# Variants of a minibinder against a peroxiredoxin family protein

The target was a peroxiredoxin family protein.

Target sequence: MEERKKKVLLICPDNTLDTVYPALILSLQAARAGAESMVFFTFDGIKVVLKNGIKKVKYYPKGFLGAIPGIPTLFTKLMIKLAEERAGIPSPDLLMEMCQIEGVKFYACLMTIQMMKLKKEDFIEGVEIIDAEGYMKLALEADINMFI

Starting binder sequence: SYLMELRNIYIRAKRRKNPSRKEKQADAREVIRIIKRAKREGAPPDEIKEIKAAASKVIRQIIPHAQ

Co-folded model of the target and the binder:
């Protein structure tokens, strides 16, 4: 047994759709490629793995349109629809479920949890809470380490 | 059994001629619902592990390109 499993660690620091899609898609592909696949959710990204949090992820168009109330919700619905219809990308909630079923490990940042006064009960099943030391131990062993 | 339900989804998905992306995602969601039901109905941990392993293989067949 001479080849060790590659380790892929992605950091998801935001709950915007343009951050969440690459974090989930690439981590799923890493798992399918036979790697140990991990996503670390921190700052606003931690909201993705709160109960029902994936359904609140939005795309914000650039420029003044993104500041208009209601426009991000409209563009989010459109982007999800087009991603599914044109590129075959599953909806964000299905994509996240597929990640967990296919072995992608989800981690949540302890400092962000303390800052926002969150509890373990606020999270979906299968999320492990780690501090900065725990994160860096994972990062030092990772073959791929990307901040999305 | 849960494994039989997963096999039935796999067979149904393979028999679809030119399945739409929506049909593929609906089949994948049904696989996920089986796992959730098994947990809710109190299936033992070793059975859940087996169900998840089978479900992972079925999902990869339904949506093989992560798209």
């Amino acid at each position: 047994m001479e080849e060790r499993k590659k380790k892929v660690l992605l950091i998801c620091p935001d709950n915007t759709l343009d951050t969440v899609y690459p974090a989930l898609i690439l981590s799923l592909q890493a798992a399918r490629a036979g790697a140990e696949s991990m996503v670390f959710f921190t700052f606003d990204g931690i909201k993705v793995v709160l109960k029902n949090g994936i359904k609140k992820v939005k795309y914000y168009p650039k420029g003044f349109l993104g500041a208009i109330p209601g426009i991000p919700t409209l563009f989010t619905k459109l982007m999800i629809k087009l991603a599914e219809e044109r590129a075959g990308i599953p909806s964000p909630d299905l994509l996240m479920e597929m990640c967990q079923i296919e072995g992608v490990k989800f981690y949540a940042c302890l400092m962000t949890i303390q800052m926002m006064k969150l509890k373990k009960e606020d999270f979906i099943e299968g999320v492990e809470i780690i501090d900065a030391e725990g994160y860096m131990k994972l990062a030092l062993e990772a073959d791929i380490n990307m901040f999305i | 059994s849960y494994l039989m339900e997963l096999r039935n989804i796999y067979i149904r998905a393979k028999r679809r001629k030119n399945p739409s992306r929506k049909e593929k995602q609906a089949d994948a969601r049904e696989v996920i619902r089986i796992i959730k039901r098994a947990k809710r109905e109190g299936a033992p941990p070793d059975e859940i592990k087996e169900i998840k392993a089978a479900a992972s293989k079925v999902i990869r067949q339904i949506i093989p390109h992560a798209q």

All structures and all shifts in binding described here were computed rather than measured.

## K39Y and I59L

The predicted consequence of K39Y and I59L for complex formation was negligible. In binder helix 2, K39 had formed a salt bridge with target E125, whereas Y39 found no stable partner. In helix 3, L59 retained the packing of I59 against target M98 and I101 and also reached E102. Binder S56 gained a hydrogen bond to the target I101 backbone. The losses and gains may have cancelled, and the starting design remained the baseline.

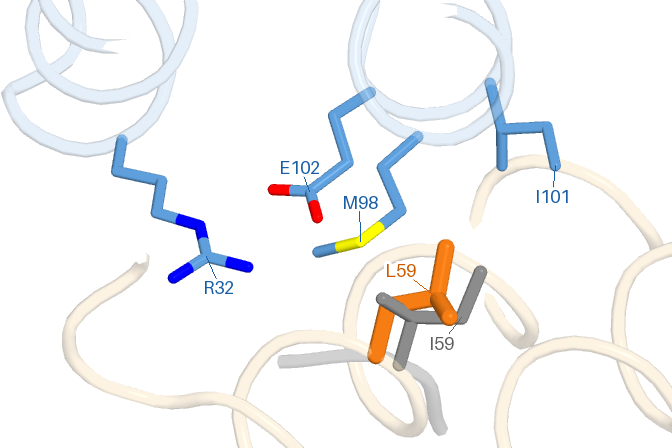
I59L beside target R32, M98, I101 and E102, with the old side chain in gray, the new one in orange and target residues in blue. Dashes in these pictures mark polar contacts in a single prediction; a bond that most other predictions lack is treated as absent in the text.

## A55E and P64N

When A55E and P64N were introduced, predicted binding weakened greatly. Binder A55, in helix 3, had only grazed target I101, and the backbone of loop residue P64 had hydrogen-bonded to target R32. The mutant could not be placed reliably on the target, so its contacts offered no explanation. Neither change was retained.

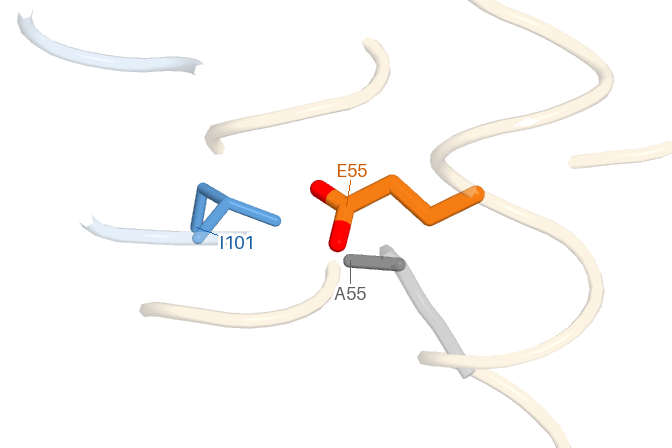
A55E beside target I101.

## R21W and I59F

Making R21W and I59F raised predicted binding. In binder helix 2, W21 gave up the arginine's hydrogen bond to the target E85 backbone and lay against E84 as well as G88. Binder F59 covered target M98 and I101 and extended to E102. The bond from binder S56 to the target I101 backbone appeared again, while binder Q25 and I32 lost contact with target P90 and I101, respectively.

Broader aromatic packing may have outweighed these losses, although neither change was tested alone. This mutant became the baseline.

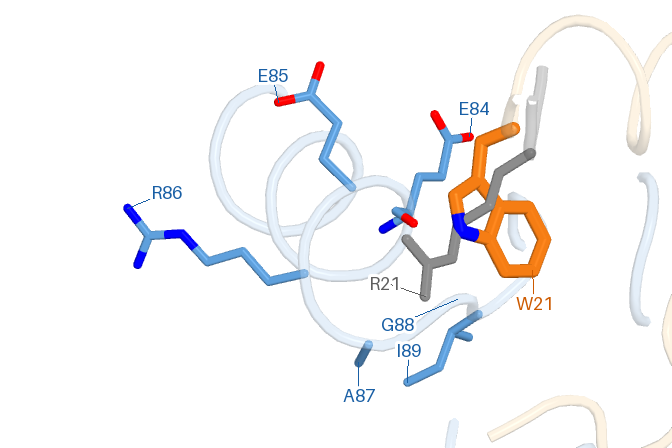
R21W beside the target segment from E84 to I89.

## I35V

With I35V, the modelled hold on the target tightened. Valine at this helix 2 position rested against target I101 just as isoleucine had, and binder K39 lost its salt bridge to target E125. The contacts did not explain the gain, though the shorter side chain may have fitted more easily. V35 was carried forward.

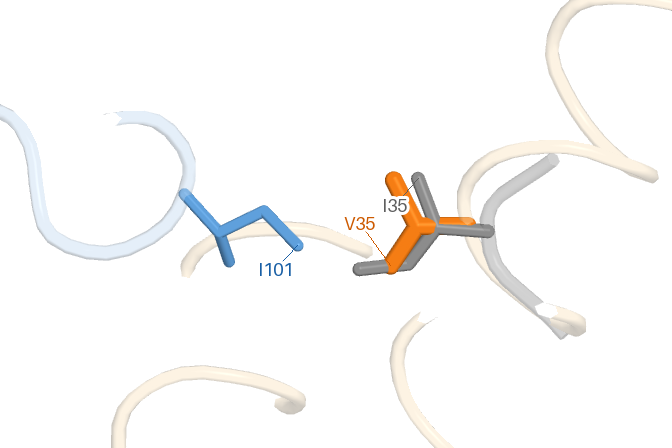
I35V beside target I101.

## R60D

For R60D, predicted binding became much worse. Binder R60, in helix 3, had lain along target R32 and hydrogen-bonded to its backbone despite their like charges. D60 scarcely reached that residue. The opposite charge apparently could not compensate for a side chain too short to pack there, and the nearby target E102 may also have repelled it. The baseline kept R60.

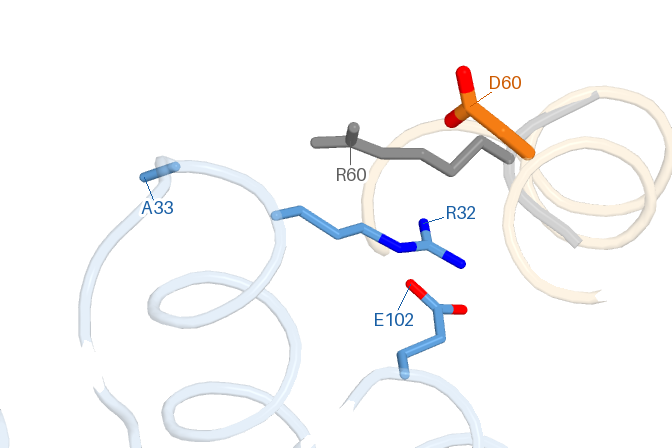
R60D beside target R32, A33 and E102.

## R60K and I63E

The model suggested that R60K and I63E left affinity lower than before. Binder K60 still leaned on target R32, but positions 60 and 63 both lost their hydrogen bonds to it. In the binder loop, E63 put a carboxylate against the nonpolar target residues P90 and M98, a plausible penalty that could not be separated from the effect of K60.

Elsewhere, binder W21 exchanged target G88, I89 and P90 for E85, binder I32 reached target L94, and binder S56 bonded to target E102. The baseline was unchanged.

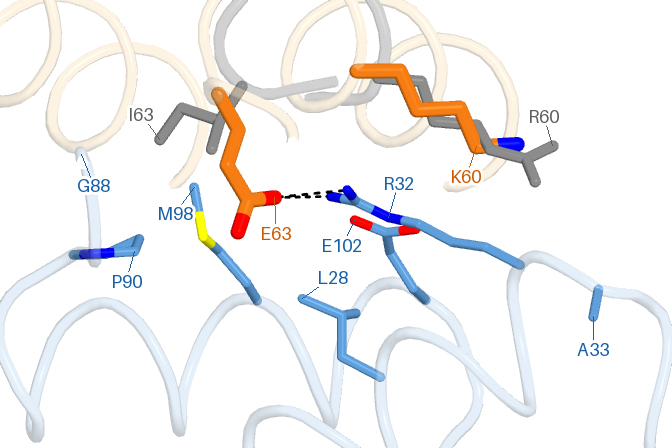
I63E and R60K among target residues including R32, P90, M98 and E102.

## F59Y

For complex formation, F59Y brought a large predicted loss. Binder Y59 hydrogen-bonded to target E102 and the M98 backbone but no longer packed against I101. Binder P64 also lost its backbone bond to target R32, while binder I32 gained contact with target L94. The new hydrogen bonds presumably did not repay the cost of burying a hydroxyl and disturbing the nonpolar fit. F59 was kept.

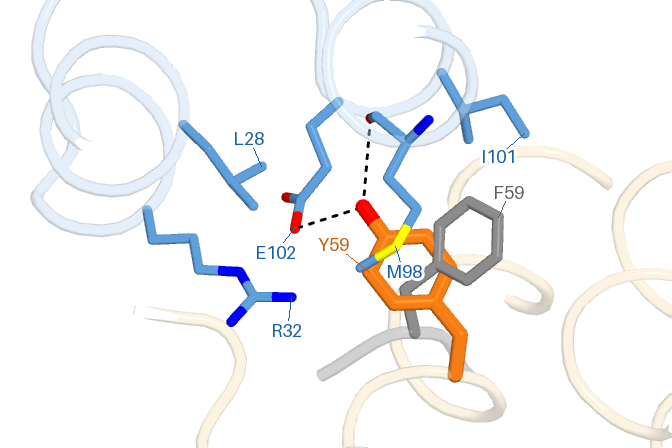
F59Y beside target L28, R32, M98, I101 and E102.

## I32H

Once I32H was introduced, computed binding weakened sharply. Binder I32, in helix 2, had packed against target E97 and I101. H32 hydrogen-bonded to E97 but left I101, and the salt bridge from binder K36 to target E97 disappeared. Histidine thus seemed to trade both a hydrophobic contact and a neighboring ion pair for a polar bond of its own. The change was dropped.

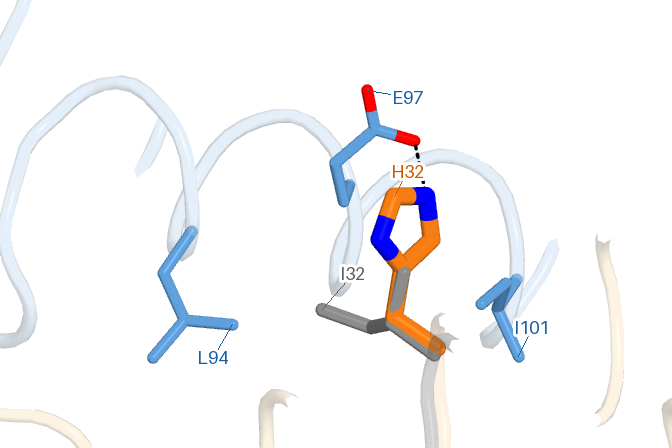
I32H beside target L94, E97 and I101.

## I63Y and A66I

Making I63Y and A66I in the binder's C-terminal loop increased predicted binding. Y63 preserved the backbone hydrogen bond to target R32 and the packing against P90 and M98. Where A66 had merely brushed the target, I66 settled against target I25 and P90, and its backbone bonded to target Q29. Binder W21 lost contact with target G88, I89 and P90.

Fuller coverage of a nonpolar patch was a likely reason for the gain, but the two contributions were not separated. Both changes entered the baseline.

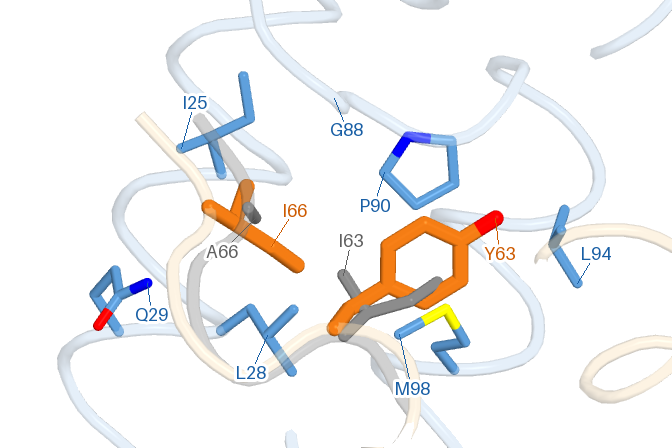
I63Y and A66I among target residues including I25, Q29, P90 and M98.

## R29H and F59S

With R29H and F59S, the predicted hold loosened. Binder R29, in helix 2, had hydrogen-bonded to target S91, paired with D93 and rested on L94; H29 only skimmed L94. Binder S59 bonded to target E102 but gave up M98 and I101, and binder V35 and S56 also lost their contacts with target I101. Either the missing polar network or the missing hydrophobic packing could have been responsible. Neither change was kept.

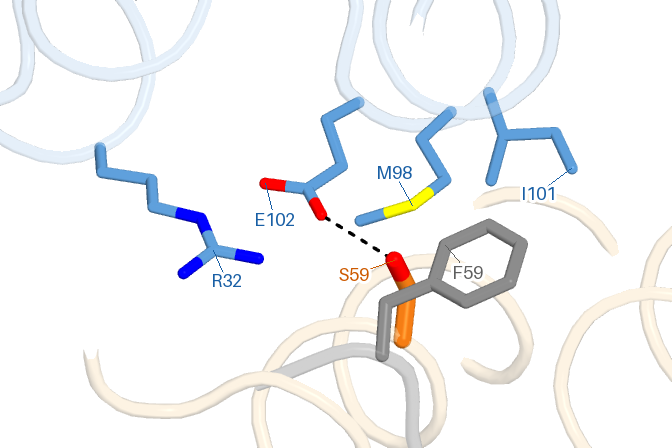
F59S beside target R32, M98, I101 and E102.

## S56A and Q67A

As for S56A and Q67A, predicted binding stayed about where it was. In binder helix 3, A56 still touched target E102 but lacked the serine's hydrogen bond to the target I101 backbone, suggesting that this bond contributed little. The binder's last residue made only glancing contact with target I25, A87 and I89 as either glutamine or alanine. The baseline stood.

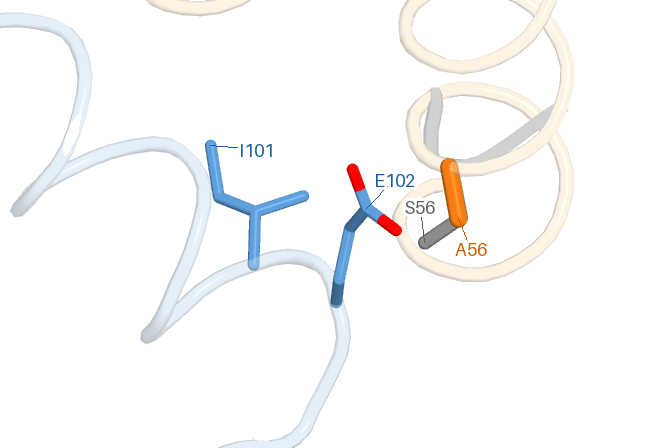
S56A beside target I101 and E102.

## K52H

The model suggested that K52H left affinity essentially where it was. Lysine and histidine at this helix 3 position both sat at the fringe of target I101, so there was probably little interaction to gain or lose. K52 was retained.

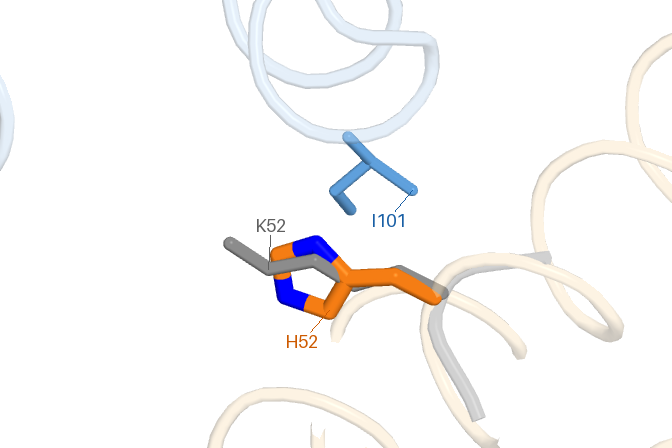
K52H beside target I101.

## A28Q and A55L

The predicted consequence of A28Q and A55L was a large loss of binding. Binder A28, in helix 2, had sat directly against target L94, while binder A55 had lain at the edge of target I101. Larger side chains might have crowded the interface, but no dependable arrangement of the complex emerged to show this or to implicate either change. Both alanines were kept.

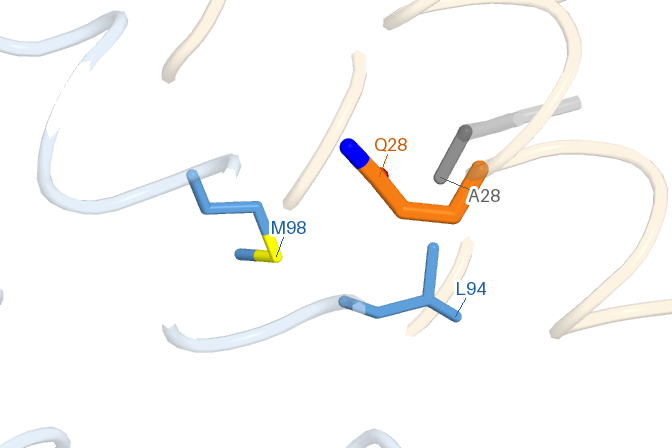
A28Q beside target L94 and M98.

## R60Y

When R60Y was introduced, expected binding stayed about the same. In this baseline, binder R60 formed a salt bridge with target E102 while lying against the like-charged target R32. Y60 removed both the attraction and the repulsion but preserved the packing. Taken with R60D, this suggested that reaching target R32 mattered more than carrying a positive charge. The change was not adopted.

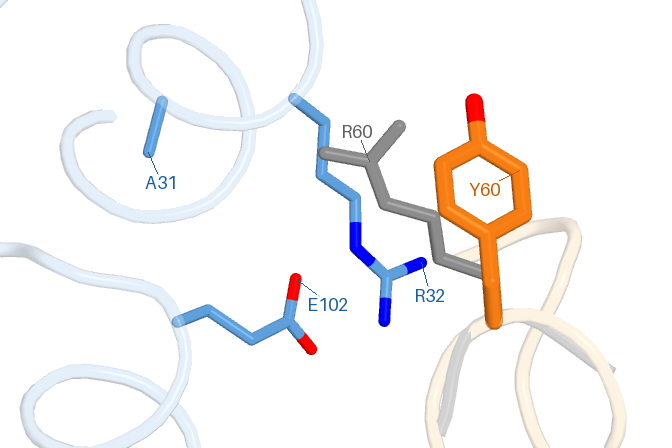
R60Y beside target A31, R32 and E102.

## F59L

Making F59L left predicted binding roughly level. Binder L59 contacted target M98, I101 and E102 as phenylalanine had, although binder S56 lost its bond to the target I101 backbone. Set against the tyrosine and serine mutants, this implied that position 59 needed nonpolar bulk but not necessarily a ring. The baseline retained F59.

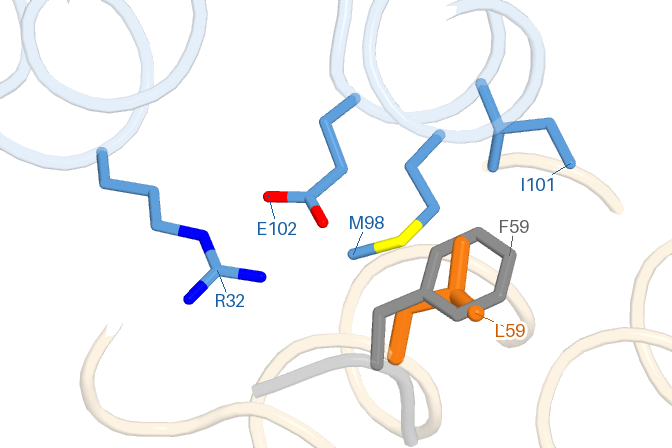
F59L beside target R32, M98, I101 and E102.

## Q25W

With Q25W, the modelled hold on the target loosened. Binder Q25, in helix 2, had packed against target L94, whereas W25 made only marginal contact with target S91 and L94. One helical turn away, binder R29 lost its interactions with target S91, D93 and L94, suggesting that the bulky indole had displaced it. The change was discarded.

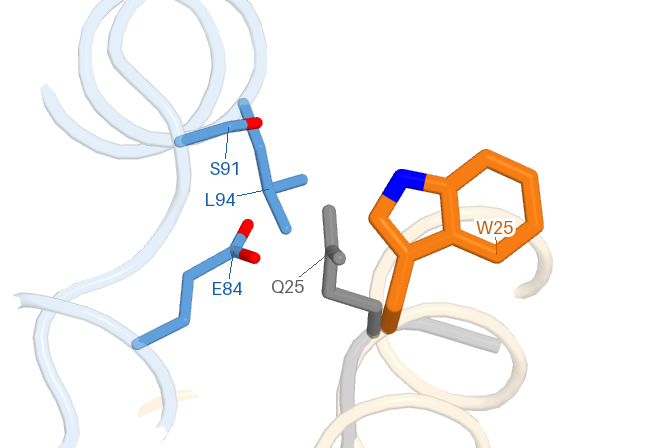
Q25W beside target E84, S91 and L94.

## The design with R21W, I35V, I59F, I63Y and A66I

The highest-ranked variant carried these five changes. Its predicted binding was far better than that of the starting design, and its interface was modelled with confidence.

Final binder sequence: SYLMELRNIYIRAKRRKNPSWKEKQADAREVIRIVKRAKREGAPPDEIKEIKAAASKVFRQIYPHIQ

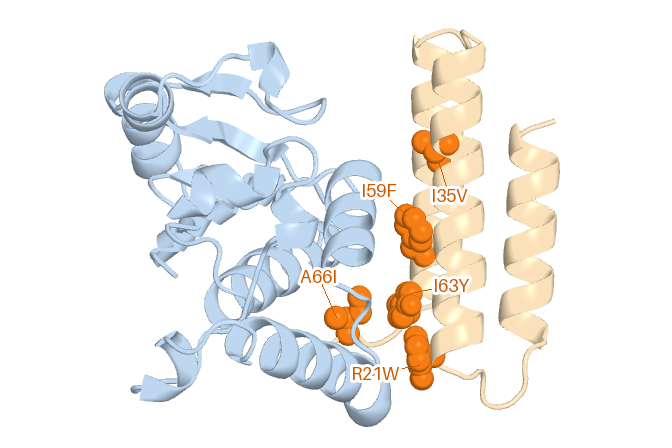
The whole final complex, with the target in pale blue, the binder in pale orange and the side chains that differ from the start as orange spheres.

## What the predictions favored

The predictions favored nonpolar coverage of target L94, M98 and I101, bordered by charged pairs. In binder helix 2, this meant a small A28 and a hydrophobic I32 against target L94, and valine in preference to isoleucine at position 35. Binder R29 and K36 paired with target D93 and E97, respectively, and binder W21 lay against target E84 and E85.

In helix 3, phenylalanine or leucine suited position 59, and position 60 accepted arginine or tyrosine, both long enough to pack against target R32. In the binder loop, Y63 and I66 together covered target I25, P90 and M98 while their backbones bonded to target R32 and Q29. Binder positions 39, 52, 56 and 67 tolerated the changes tried.

The predictions disfavored histidine at binder position 32, tyrosine at 59, aspartate at 60 and tryptophan at 25. The pairs A55E/P64N, A28Q/A55L, R60K/I63E and R29H/F59S were also unfavorable, though their members were not tested singly. At positions 32 and 59, new hydrogen bonds appeared to be a poor exchange for packing against target I101.